# Substitutions in a nanobody against a hemerythrin-like protein

The target is the hemerythrin-like domain-containing protein of *Azospirillum thermophilum*.

Target sequence: MDDKCGVSELDGEHRELLTLHNDLVHALLGRASLDLERAFLDTVHHSAALHFRTEGRLIRRTAYARAGEHLADHRRFLAGVLRLRAQATDGPSLCDAALMLRCWLVEHFQEDRDLLDWLRRQARDCL

Starting nanobody: QVQLQESGGGLVQAGGSLRLSCAASGSVSSNVEMTWYRQAPGKQREWVATMTISGRILYASSVEGRFTLSRDNAKNTVYLQMNSLKPEDTAVYYCNLLQGRDQYWGQGTQVTVSS

Every structure here is a computed prediction, and every outcome is judged from the modelled interface rather than measured.

## Step 1: Lysine in place of Thr52

With lysine in place of Thr52 in CDR2 (numbering each chain sequentially), the nanobody is far less likely to bind, by the model. Threonine hydrogen-bonds to the target's Asp23 and rests against both that residue and Phe40. Lysine might seem a natural partner for aspartate, but the variant cannot be placed reliably, perhaps because the long side chain does not fit. Thr52 stays.

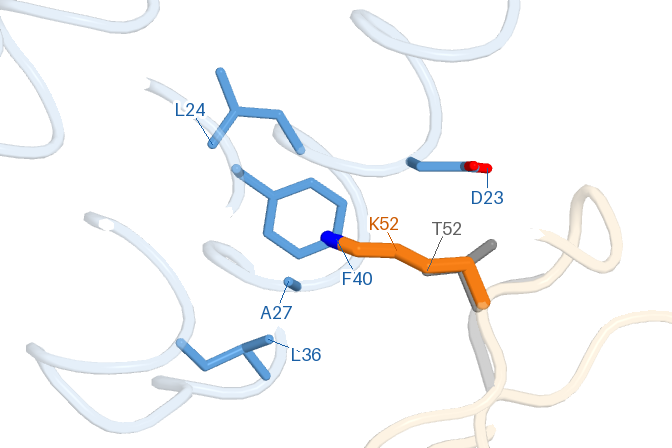
Lysine (orange) in place of Thr52 (gray), overlaid on the earlier pose, with target residues including Asp23, Leu36 and Phe40 in blue. In every panel, a dashed line is a polar contact in that particular model; the discussion ignores those that don't recur across predictions.

## Step 2: Tyrosine in place of Arg101

Tyrosine in place of Arg101 in CDR3 makes predicted binding much less likely. The arginine only grazes the target's Leu29, yet the variant has no dependable binding position. So faint a contact does not explain the loss. The starting design remains the running best.

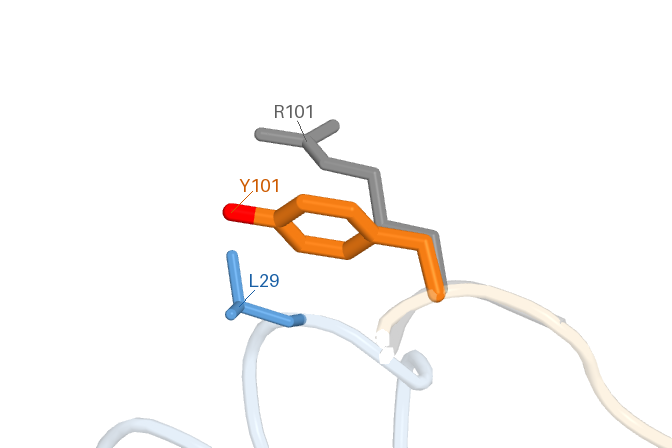
Tyrosine in place of Arg101, overlaid on the earlier pose beside target Leu29.

## Step 3: Proline in place of Ile53

The model finds binding more likely with proline in place of Ile53 in CDR2. Isoleucine lies against the target's His26, while proline keeps that contact and adds Asp23, about one helical turn away. Its compact ring may sit more closely on the helix, and its restricted backbone may steady the loop. This design becomes the running best.

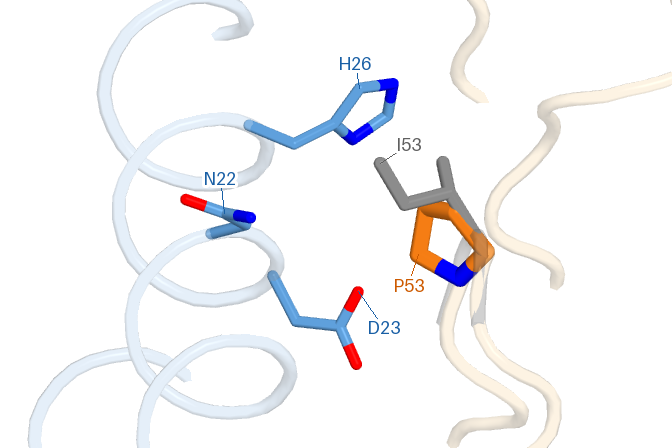
Proline in place of Ile53, with target Asn22, Asp23 and His26.

## Step 4: Phenylalanine in place of Arg101

Phenylalanine in place of Arg101 leaves the design far less likely to bind in the model. In the running best, arginine brushes the target's Leu29 and Gly30. An aromatic ring could in principle suit leucine, but no trustworthy complex emerges, and these light contacts do not reveal why. Arginine is kept.

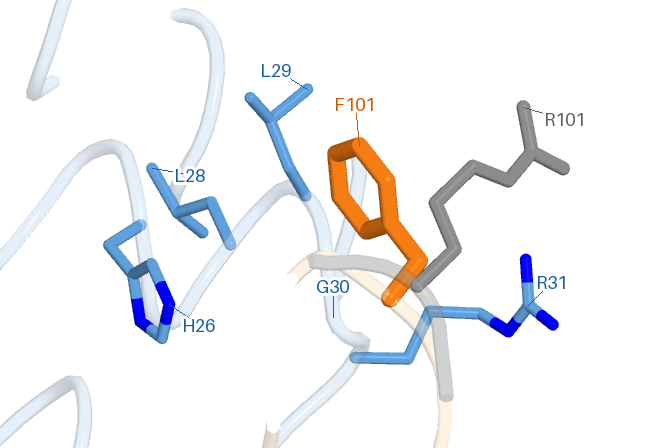
Phenylalanine in place of Arg101, overlaid on the earlier pose near target His26, Leu29 and Gly30.

## Step 5: Aspartate in place of Leu58

Predicted binding becomes much less likely with aspartate in place of Leu58. This CDR2 leucine makes a hydrophobic contact with the target's Phe40, and the variant's placement is uncertain. Stripping water from a carboxylate beside a nonpolar ring is probably costly, so the result makes chemical sense. Leucine stays.

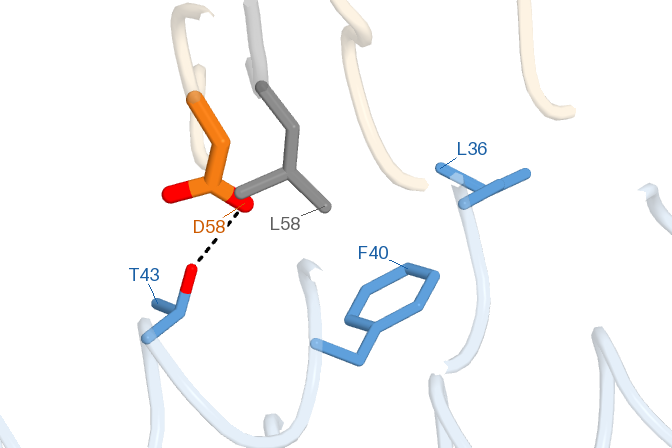
Aspartate in place of Leu58, with target Leu36, Phe40 and Thr43.

## Step 6: Valine in place of Thr52

Valine in place of Thr52 gives a design that the model rates far less likely to bind. Valine has nearly threonine's shape but lacks the hydroxyl that can bond to the target's Asp23. The prediction settles on no clear arrangement, which suggests that the hydroxyl matters more than extra hydrophobicity beside target Phe40. The substitution is dropped.

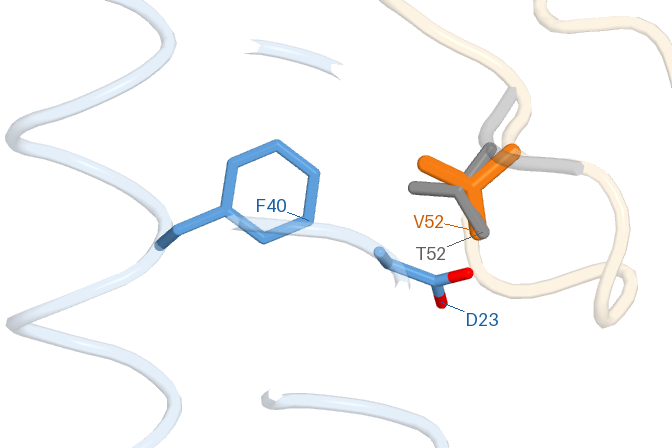
Valine in place of Thr52, with target Asp23 and Phe40.

## Step 7: Tyrosine in place of Ser54

With tyrosine in place of Ser54 in CDR2, the modelled chance of binding falls steeply. Serine hydrogen-bonds to the target's Asp23 through both backbone and side chain, whereas the variant has no reliable fit. Tyrosine also carries a hydroxyl, but probably holds it too far out to serve the same purpose. Serine remains.

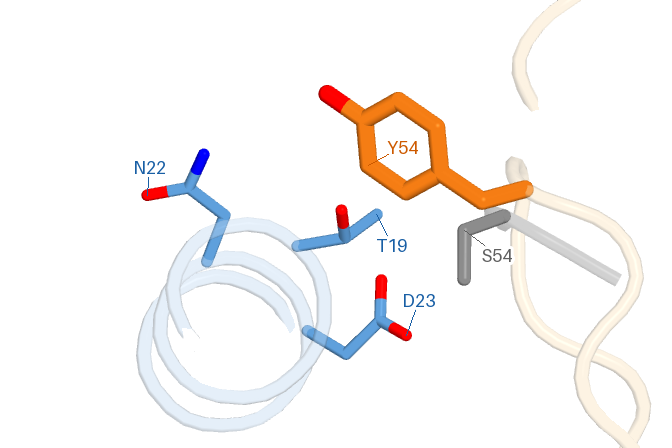
Tyrosine in place of Ser54, with target Thr19, Asn22 and Asp23.

## Step 8: Isoleucine in place of Thr52

By the model, isoleucine in place of Thr52 makes binding far less likely. Like valine, it cannot make threonine's side-chain hydrogen bond to the target's Asp23, and it brings more bulk near target Phe40. Either could account for the poorly defined complex. The running best is unchanged.

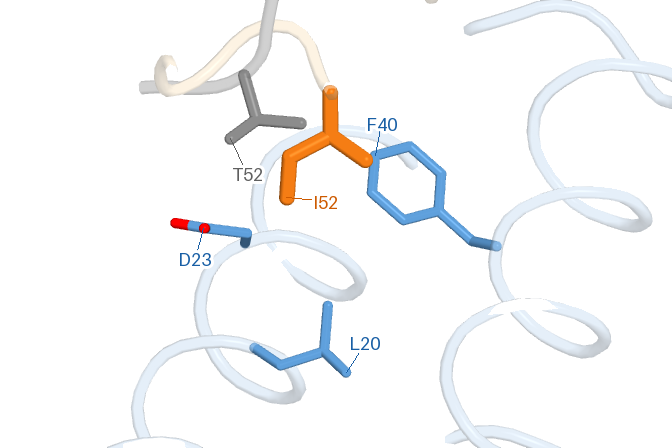
Isoleucine in place of Thr52, with target Leu20, Asp23 and Phe40.

## Step 9: Tyrosine in place of Arg101

Tyrosine in place of Arg101, now alongside Pro53, again makes the nanobody much less likely to bind in the prediction. Arginine only skims the target's Leu29 and Gly30, but replacing it leaves the docking uncertain. Its charge or flexibility may matter in a way the contacts do not show. It is retained.

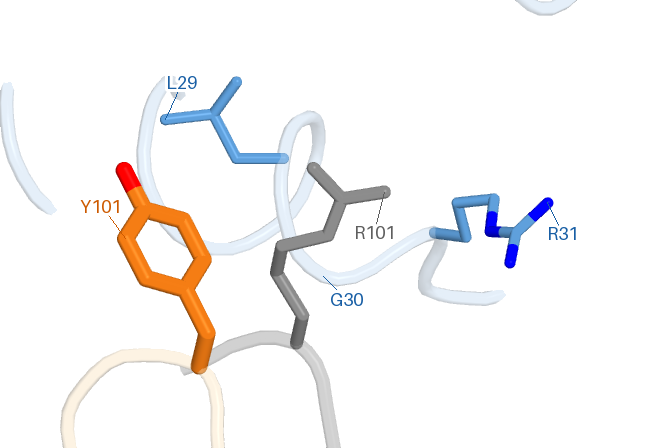
Tyrosine in place of Arg101, with target Leu29, Gly30 and Arg31.

## Step 10: Serine in place of Thr50

Serine in place of Thr50 in CDR2 leaves predicted binding about as likely as before. Both side chains rest on the target's Leu36, so threonine's extra methyl group appears to contribute little. The running best keeps threonine.

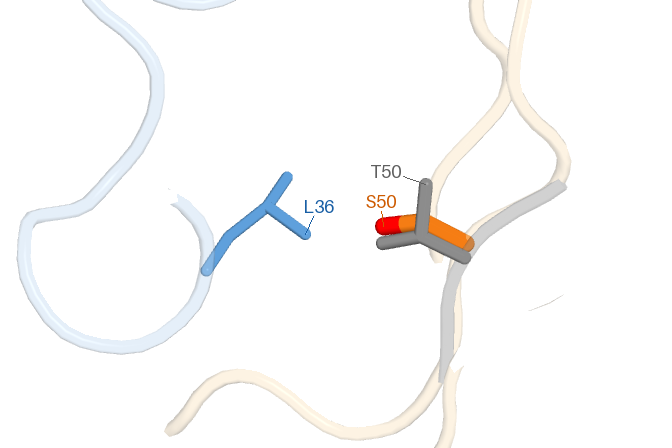
Serine in place of Thr50, with target Leu36.

## Step 11: Serine in place of Thr52

With serine in place of Thr52, the nanobody is more likely to bind, by the model. Serine preserves the hydrogen bond to the target's Asp23 and the packing against Asp23 and Phe40, so the contacts alone do not explain the gain. Losing the methyl group may let the hydroxyl settle more comfortably. Ser52 joins Pro53 in the running best.

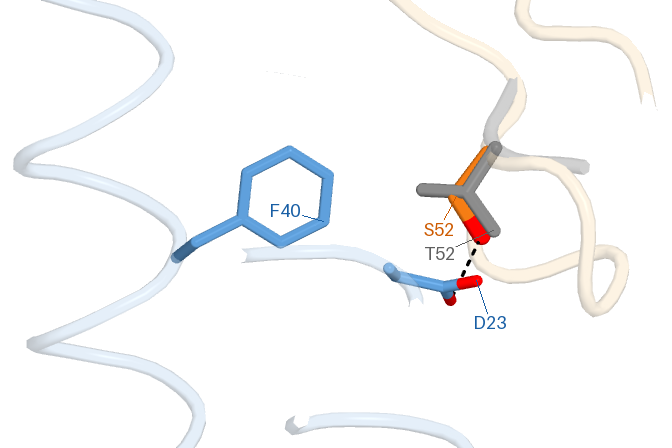
Serine in place of Thr52, with target Asp23 and Phe40.

## Step 12: Tyrosine in place of Leu58, leucine in place of Gly100

Together, tyrosine in place of Leu58 and leucine in place of Gly100 make modelled binding far less likely. Beforehand, Leu58 lies against the target's Ala39 and Phe40, and the backbone of Gly100 in CDR3 hydrogen-bonds to target His26. Afterwards, no convincing complex forms. Tyrosine could crowd the hydrophobic patch, or leucine could distort the loop, but the effects cannot be separated. Neither is kept.

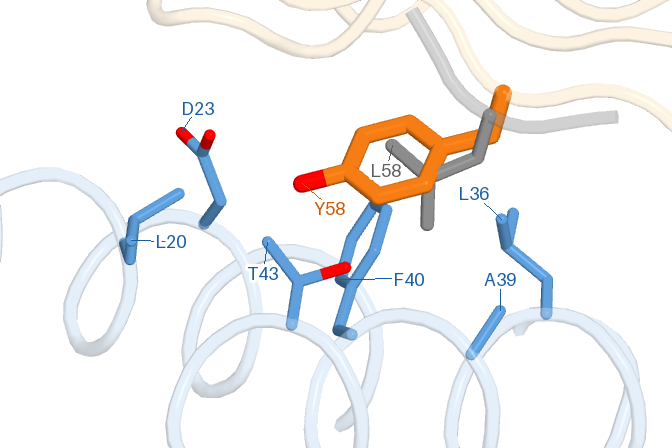
Tyrosine in place of Leu58, with target residues including Leu36, Ala39 and Phe40.

## Step 13: Tyrosine in place of Thr35, glycine in place of Leu58

The model judges binding much less likely with tyrosine in place of Thr35 and glycine in place of Leu58. Thr35 in CDR1 hardly reaches the target's Leu36, and a large ring may not fit there. Glycine removes the side chain that meets target Ala39 and Phe40. Either could underlie the variant's doubtful placement, and both are discarded.

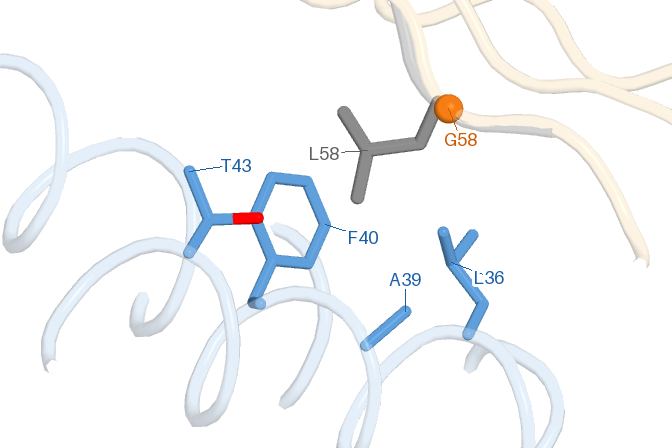
Glycine in place of Leu58, overlaid on the earlier pose with target Leu36, Ala39, Phe40 and Thr43.

## Step 14: Asparagine in place of Gln103

Asparagine in place of Gln103 in CDR3 makes little difference to the predicted likelihood of binding. Glutamine hydrogen-bonds to the target's backbone at Gly30 and Arg31, while the shorter amide bonds only to Gly30. The bond to Arg31 therefore seems dispensable. The running best does not change.

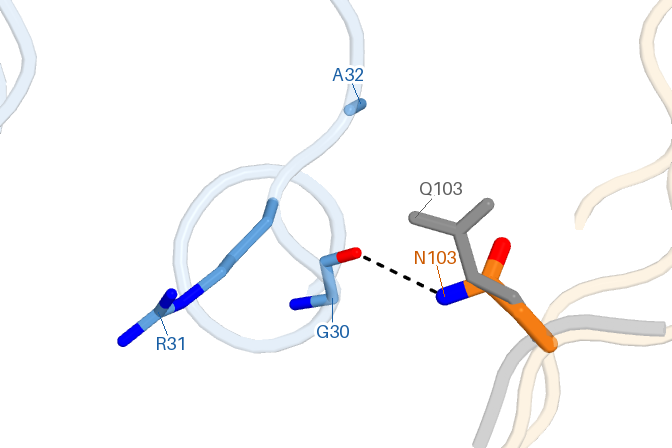
Asparagine in place of Gln103, with target Gly30, Arg31 and Ala32.

## Step 15: Glutamine in place of Glu33, asparagine in place of Gln103

Pairing glutamine in place of Glu33 with asparagine in place of Gln103 makes binding more likely, according to the model. Asn103 again bonds only to the target's Gly30. It was neutral alone, which points to Gln33 in CDR1 as the source of the gain, at least in this pairing.

Glu33 lightly touches the target's His26, Ala27, Ala32, Leu36 and Phe40, and glutamine adds an equally faint contact with Asp23. A neutral amide plausibly suits this largely nonpolar surface, and the nearby aspartate, better than a negative charge does. Both substitutions are carried forward.

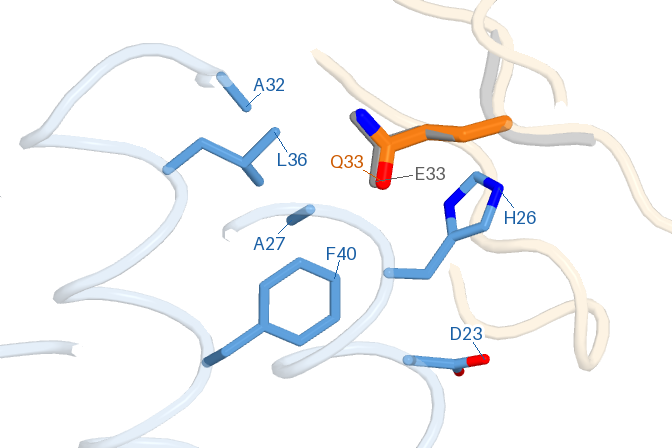
Glutamine in place of Glu33, with target residues including Asp23, His26, Leu36 and Phe40.

## Step 16: Histidine in place of Thr50, arginine in place of Ser54

With histidine in place of Thr50 and arginine in place of Ser54, predicted binding is far less likely. His50 keeps the contact with the target's Leu36 and adds Phe40, and the nanobody's Gln33 now presses on target His26. However, Arg54 lies against target Thr19, giving up serine's hydrogen bonds to Asp23. Ser52 also loses its packing with target Phe40, as does Pro53 with target Asp23 and His26.

The larger side chains seem to displace CDR2, though neither can be blamed alone. Both are dropped.

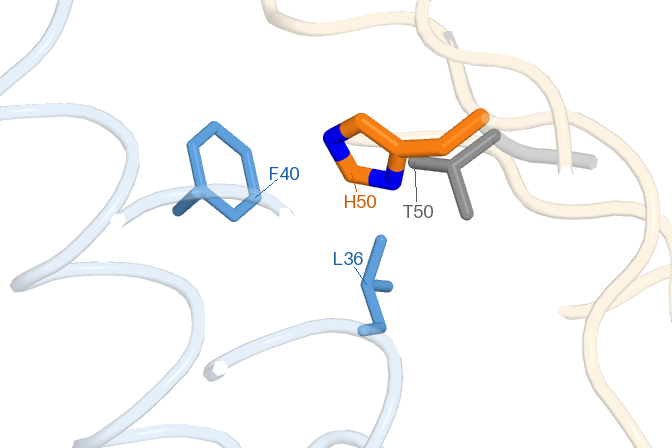
Histidine in place of Thr50, with target Leu36 and Phe40.

## The resulting design

The overall best comes from step 15 and carries Gln33, Ser52, Pro53 and Asn103. By the model, it is far more likely to bind than the starting nanobody, and its interface is predicted with confidence.

Final sequence: QVQLQESGGGLVQAGGSLRLSCAASGSVSSNVQMTWYRQAPGKQREWVATMSPSGRILYASSVEGRFTLSRDNAKNTVYLQMNSLKPEDTAVYYCNLLQGRDNYWGQGTQVTVSS

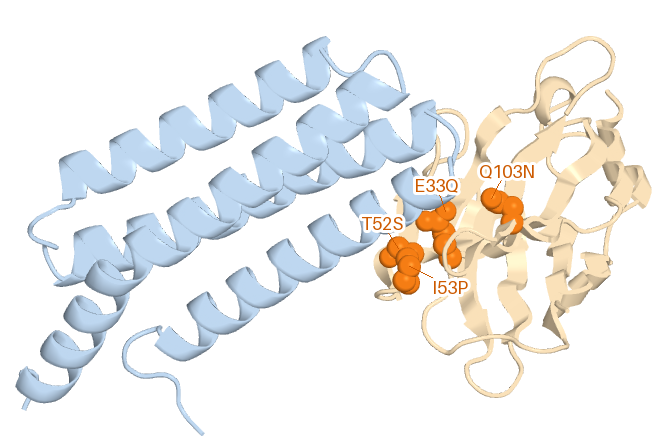
The final complex, with the target pale blue, the nanobody pale orange and the substituted side chains as orange spheres.

## What this target wants from a binder

The predictions favor a compact CDR2 around the target's Asp23: small hydroxyl side chains at nanobody positions 52 and 54, with proline between them against target Asp23 and His26. Nearby, the nanobody's Arg56 bonds to the backbone of target Glu16 and rests on Leu20.

They also favor hydrophobic cover for the target's Leu36, Ala39 and Phe40, supplied by the nanobody's Leu58 and framework Trp47, with threonine or serine at position 50. Framework Tyr37 meets target Ser33, while nanobody position 33 appears to prefer a neutral amide.

In CDR3, Leu98 and the Gly100 backbone engage target His26, Arg101 now lies against target Leu29, and either amide at 103 reaches the backbone of target Gly30.

The model argues against long or nonpolar side chains at nanobody position 52, bulk at 54, aspartate at 58 and aromatic rings at 101.